# Design review: a nanobody against a probable glycine cleavage system H protein

The target was a probable glycine cleavage system H protein.

Target sequence: MADNSEVRDDLRYTVNDEWAKAEGGNVRVGITDHAQEQLTDIVFVELPKAGTKVRQGEVIGQVESVKTVAAINAPVSGEIVQVNEELEDAPQKFNESPYGEGWLAVIKMDDPSEYDGLLDADGYRKKLSE

Starting nanobody sequence: EVQLVESGGGLVQPGGSLRLSCAASGFTFSSYSMSWVRQAPGKGLEWIGRIGIFGYTKYNPSLKSLVTISRDNSKNTLYLQMNSLRAEDTATYYCARVRRGSPPERRNTPEALDYWGQGTTVTVSS

All structures and binding outcomes described here were computed predictions, not measurements.

## CDR2 and the surface around target Glu46 and Glu88

The first mutant changed tyrosine 56 to arginine and glutamate 105 to serine in the nanobody (numbered sequentially). Tyr56 had rested against target Leu47 and Glu85, while Glu105 had no stable contact. The pair was computed to be favorable and became the baseline. Arg56 still touched target Leu47, hydrogen-bonded to the Pro48 backbone, and formed salt bridges with Glu85 and Glu88. Binder Ser31 gained a backbone hydrogen bond to target Gln62, and binder Arg50 lost its bridge to target Glu88. A positive charge probably suited this acidic patch, though neither mutation was tested alone.

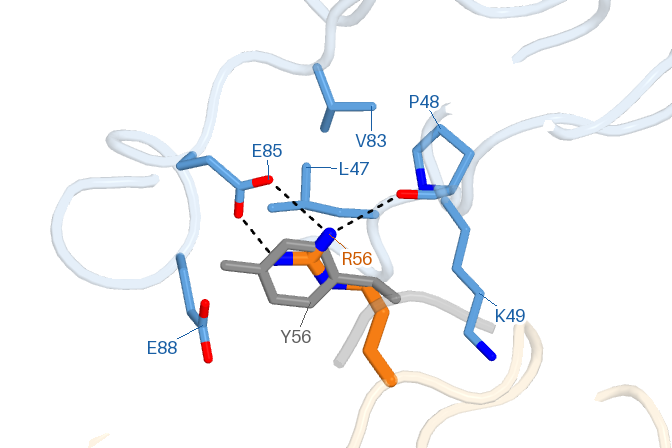
Tyrosine 56 (gray) to arginine (orange), with target Leu47, Pro48, Glu85 and Glu88 in blue. Throughout, dashed lines are the polar contacts of just the one model drawn; the description keeps to bonds found in a majority of the models.

Next, isoleucine 53 to lysine was paired with arginine 100 to glutamate. Ile53 had made a backbone hydrogen bond to target Glu46 and packed against Glu46 and Gln62; binder Arg100 had lain on target Glu64 and Val69. The computed result was strongly unfavorable, and the mutant could not be placed reliably. Lysine may have fitted poorly, or the new glutamate may have repelled target Glu64.

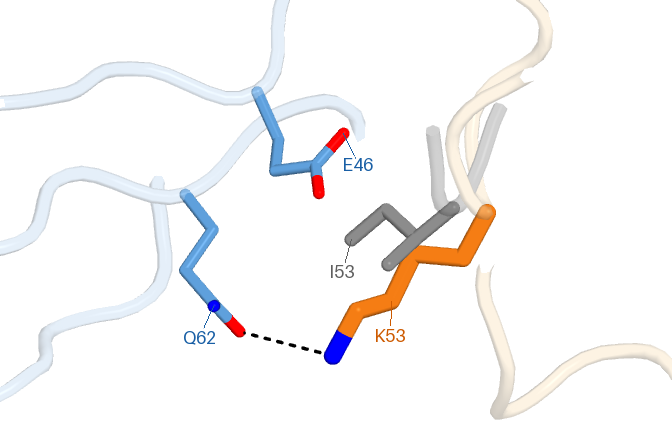
Isoleucine 53 to lysine, beside target Glu46 and Gln62.

Isoleucine 53 to lysine was also combined with phenylalanine 54 to asparagine. Phe54 had nestled among target Glu46, Leu47, Pro48, Val59, Ile60 and Gly61. This mutant was computed to be highly unfavorable, with no dependable binding geometry. A small polar side chain probably could not replace the ring in this largely nonpolar patch, although Lys53 may also have contributed.

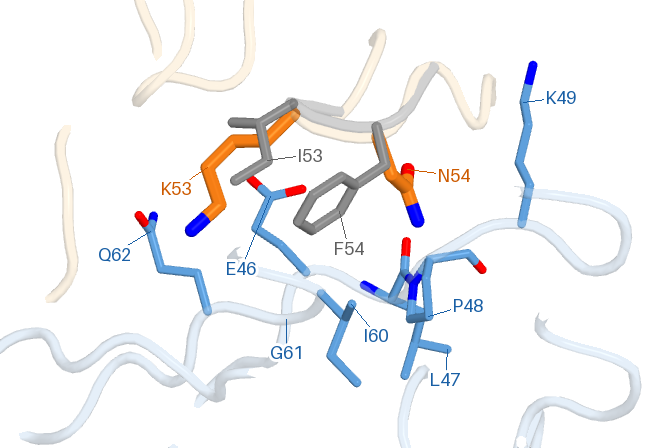
Phenylalanine 54 to asparagine and isoleucine 53 to lysine, overlaid on the baseline pose near target Glu46, Leu47 and Gln62.

Another mutant carried arginine 56 to serine and proline 110 to leucine. Arg56 had linked target Leu47, Pro48, Glu85 and Glu88, whereas Pro110 had no lasting partner. The prediction was unfavorable. Ser56 only grazed target Lys49 and Leu110 made no stable contact, so the lost arginine interactions were the likelier cause.

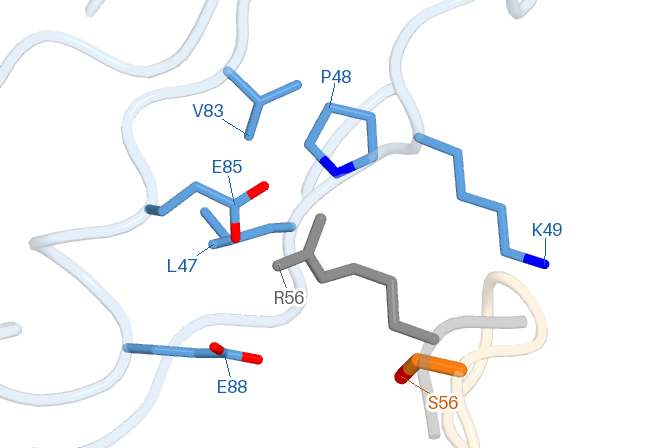
Arginine 56 to serine, with target Leu47, Lys49, Glu85 and Glu88.

Serine 33 to lysine, in CDR1, came with phenylalanine 54 to tyrosine. Ser33 had hydrogen-bonded to target Glu46, which binder Phe54 also touched. Together they were computed to be strongly unfavorable, and no trustworthy complex emerged. Despite its complementary charge, lysine may have been too long, or the tyrosine hydroxyl may have lacked room.

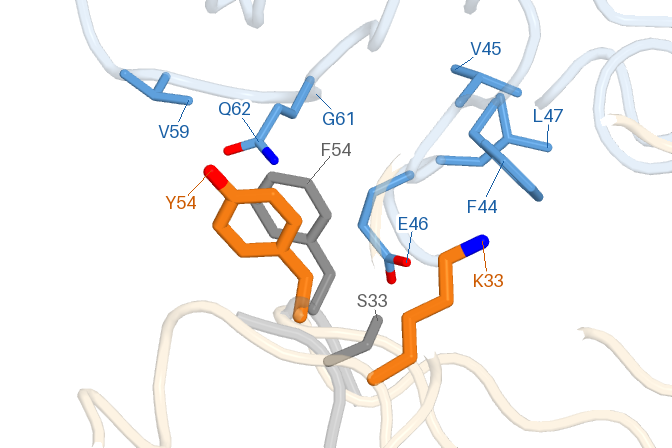
Serine 33 to lysine and phenylalanine 54 to tyrosine, near target Glu46, Val59 and Gly61.

Lysine 58 to glycine was tested alone. Lys58 had packed against target Glu88 and formed a salt bridge with it. The computed effect was highly unfavorable, leaving the nanobody's placement uncertain. Glycine removed the charge and may also have loosened the end of CDR2.

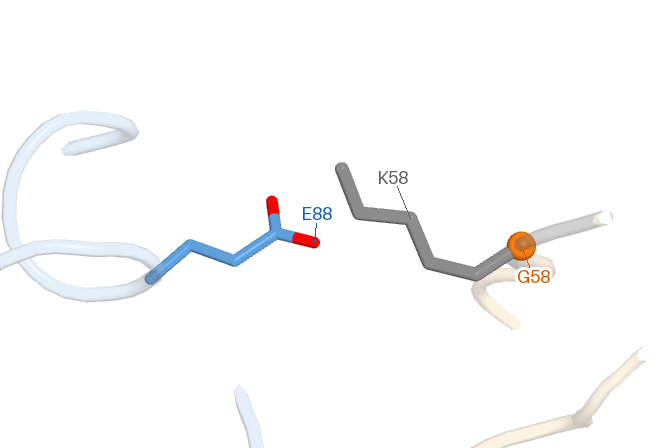
Lysine 58 to glycine, overlaid on the baseline pose beside target Glu88.

Glycine 52 to tyrosine was then joined with arginine 56 to tyrosine. Gly52 had just brushed target Glu46, and Arg56 had paired with target Glu85 and Glu88. This combination was predicted to be strongly unfavorable and gave no reliable pose. Crowding at position 52, lost charge at position 56, or both could have been responsible.

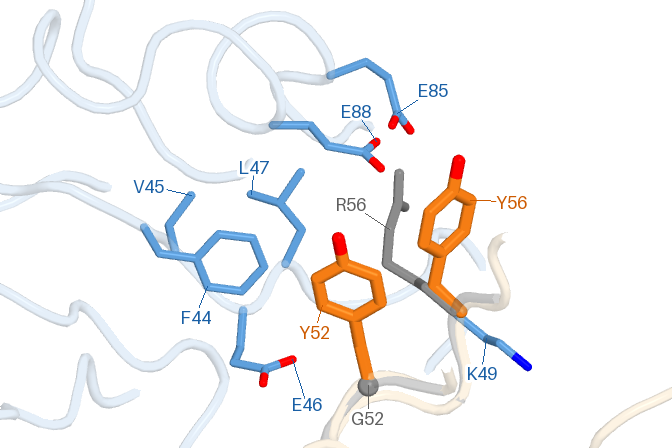
Glycine 52 to tyrosine and arginine 56 to tyrosine, overlaid on the baseline pose near target Glu46, Glu85 and Glu88.

## The three loops, from target Val43 to Glu88

In CDR3, one mutant changed serine 102 to valine and alanine 112 to glycine. Ser102 had lightly touched target Val43, Phe44 and Glu64; Ala112 had no persistent contact. Computed to be favorable, both mutations entered the baseline. Val102 made the same faint contacts and Gly112 gained none, so the contacts did not explain the improvement.

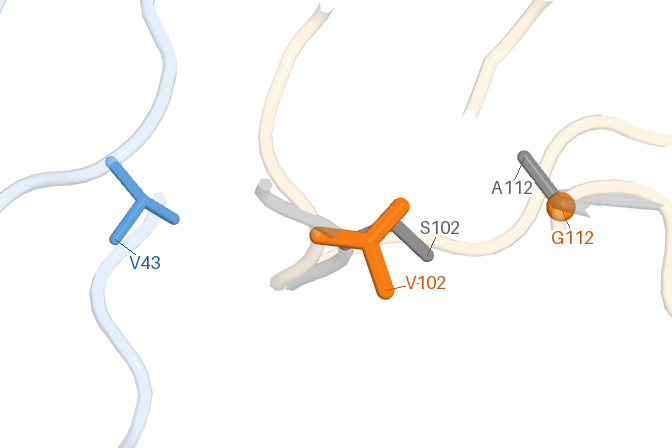
Serine 102 to valine and alanine 112 to glycine, with target Val43.

Serine 31 to glutamine and lysine 58 to histidine followed. Ser31 had made a backbone hydrogen bond to target Gln62, and Lys58 a salt bridge to target Glu88. The outcome was computed to be unfavorable. Gln31 scarcely reached its partner, while His58 packed against target Glu88 with a hydrogen bond in place of the bridge. Either loss could have mattered; histidine, being mostly neutral, was probably a poor substitute for lysine.

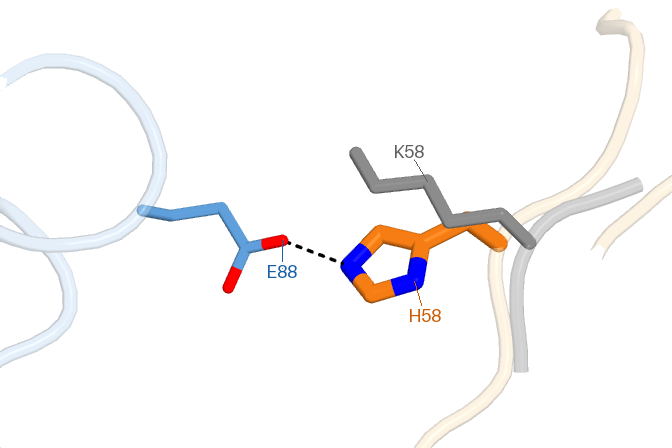
Lysine 58 to histidine, beside target Glu88.

Glycine 101 to alanine added a methyl group to a residue whose backbone hydrogen-bonded to target Glu64. The mutation was computed to be strongly unfavorable. That bond survived, but binder Ser31 lost its hydrogen bond to target Gln62, and binder Arg56 traded its hydrogen bond to target Pro48 for packing. Glycine may have allowed a loop shape or close approach on which the wider interface depended.

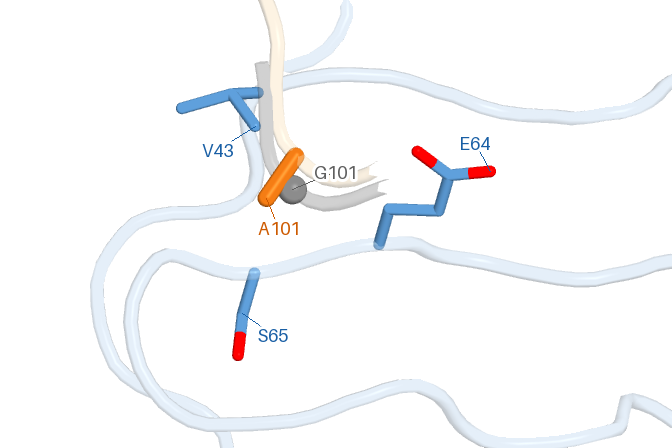
Glycine 101 to alanine, with target Val43, Glu64 and Ser65.

Another single mutation, isoleucine 53 to tyrosine, altered the side chain lying against target Glu46 and Gln62. The prediction was highly unfavorable, with no convincing placement of the nanobody. The aromatic ring was probably too bulky for the space between these target strands and CDR2.

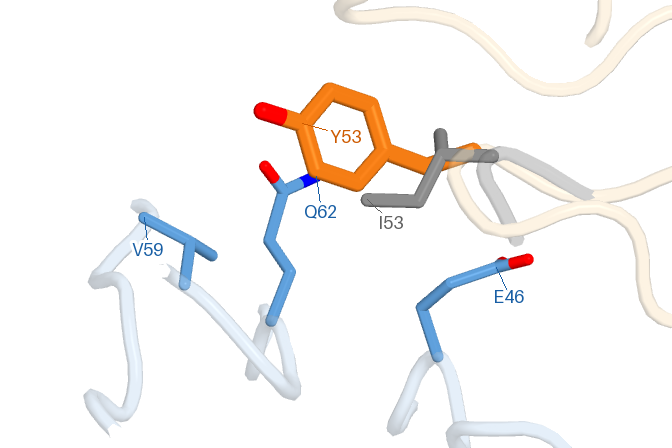
Isoleucine 53 to tyrosine, near target Glu46, Val59 and Gln62.

Isoleucine 53 to methionine was tried with arginine 56 to glutamine. Ile53 had its usual partners, target Glu46 and Gln62. In this baseline, Arg56 hydrogen-bonded to the target backbone at Leu47 and Pro48, lay against Leu47 and Lys49, and bridged to Glu85. The mutant was computed to be unfavorable. Met53 preserved the isoleucine's contacts, but Gln56 only skimmed target Leu47 and Lys49, suggesting that the shorter, neutral side chain carried much of the cost.

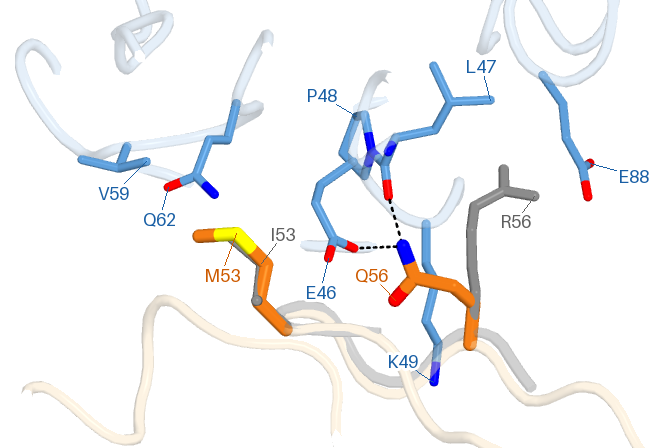
Isoleucine 53 to methionine and arginine 56 to glutamine, with target Glu46, Leu47, Lys49 and Gln62.

Back in CDR3, valine 102 to leucine accompanied arginine 107 to tyrosine. Val102 had grazed target Val43, Phe44 and Glu64, while Arg107 had packed against target Phe44 and formed a salt bridge with Glu64. A strongly unfavorable result was computed, and the binding mode became uncertain. Losing the charge pair was a plausible cause, though the larger leucine could not be excluded.

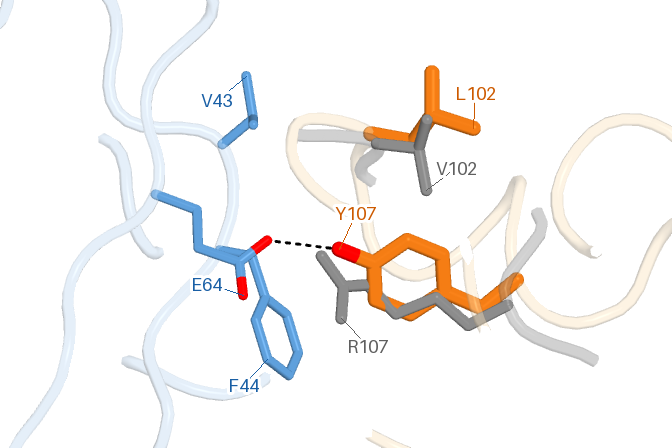
Valine 102 to leucine and arginine 107 to tyrosine, beside target Val43, Phe44 and Glu64.

## The base of CDR2 and the contact loops

Arginine 50 to valine replaced a residue that had bridged to target Glu88 in the starting design but had no stable contact in the baseline. The mutation was computed to be favorable and was carried forward. Val50 had no steady partner either, so direct contacts offered no explanation. A compact, branched residue may have supported the strand beneath CDR2 better.

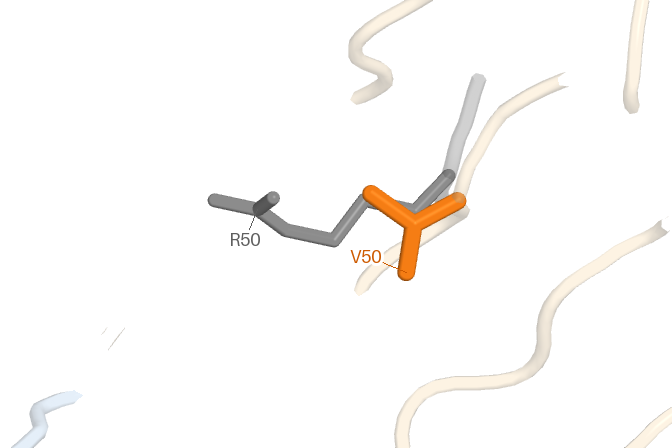
Arginine 50 to valine, with no target residue near enough to be drawn.

Glycine 101 to isoleucine and arginine 107 to methionine changed two partners of target Glu64, the latter also touching target Phe44. The pair was predicted to be highly unfavorable and yielded no credible complex. Added bulk at position 101 was a likely cause, in line with the alanine mutant, and methionine could not have supplied the salt bridge.

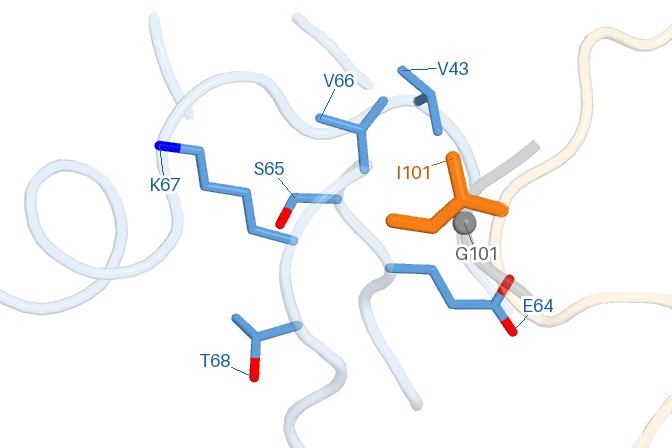
Glycine 101 to isoleucine, overlaid on the baseline pose near target Val43, Glu64, Ser65 and Val66.

Arginine 56 to tyrosine restored the starting residue at the position contacting target Leu47, Pro48, Lys49 and Glu85. On its own, this reversal was computed to be strongly unfavorable, and the mutant had no reliable pose. It isolated the value of Arg56 in this baseline, which probably came from its charge and its hydrogen bonds to the target backbone.

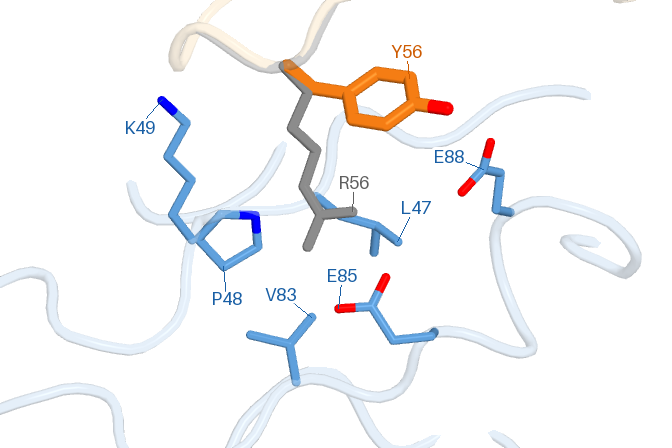
Arginine 56 to tyrosine, overlaid on the baseline pose with target Leu47, Pro48, Glu85 and Glu88.

Isoleucine 53 to leucine was combined with glycine 55 to alanine. Ile53 had sat against target Glu46 and Gln62, and Gly55 had faintly touched target Lys49. The computed outcome was strongly unfavorable. Both new residues kept those contacts, but binder Ser31 lost its bond to target Gln62. Binder Arg56 lost its bond to the backbone of target Leu47 while gaining a bridge to Glu88. Different branching at position 53 or a stiffer turn at position 55 may have shifted the loop.

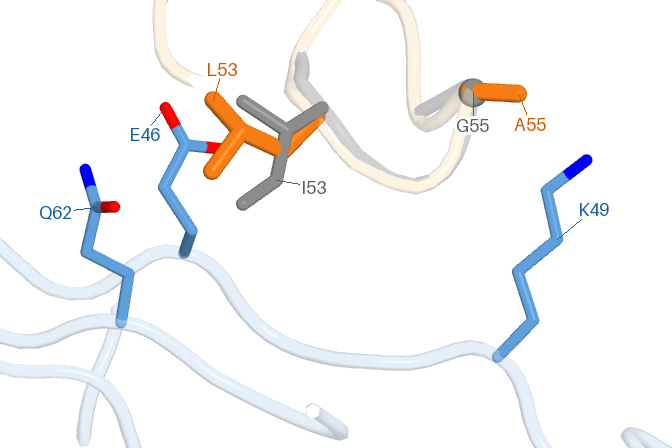
Isoleucine 53 to leucine and glycine 55 to alanine, near target Glu46, Lys49 and Gln62.

## The whole interface

The best design combined arginine 50 to valine, tyrosine 56 to arginine, serine 102 to valine, glutamate 105 to serine and alanine 112 to glycine. It was computed to be far more favorable than the start, with a confidently predicted interface.

Final nanobody sequence: EVQLVESGGGLVQPGGSLRLSCAASGFTFSSYSMSWVRQAPGKGLEWIGVIGIFGRTKYNPSLKSLVTISRDNSKNTLYLQMNSLRAEDTATYYCARVRRGVPPSRRNTPEGLDYWGQGTTVTVSS

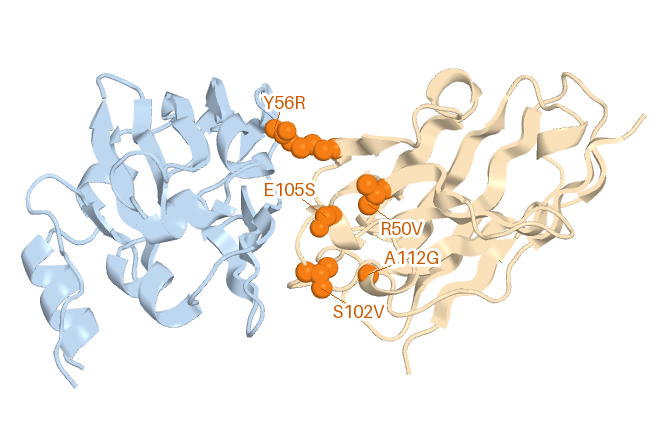
The final complex, with the target in pale blue, the nanobody in pale orange and the side chains that differ from the start as orange spheres.

The predictions favored long, positive side chains facing the target's glutamates: binder Arg56 at target Glu85 and the Leu47–Pro48 backbone, binder Lys58 at target Glu88, and binder Arg100 and Arg107 near target Glu64. Single mutations supported positions 56 and 58, whereas the evidence for the CDR3 arginines came only from double mutants. Charge without a steady partner was dispensable at position 50, where valine was preferred.

At the center, the favored design kept nonpolar Ile53 and Phe54 against the target segments Glu46–Pro48 and Val59–Gln62. Small binder residues supplied hydrogen bonds around them, with Ser31, Ser33 and Gly101 reaching target Gln62, Glu46 and Glu64, respectively. The predictions argued against removing the charge at binder position 56 or 58, placing tyrosine at 53, or enlarging Gly101. Less directly, they argued against enlarging Gly52 or Gly55, or reshaping Ile53 and Phe54 even conservatively.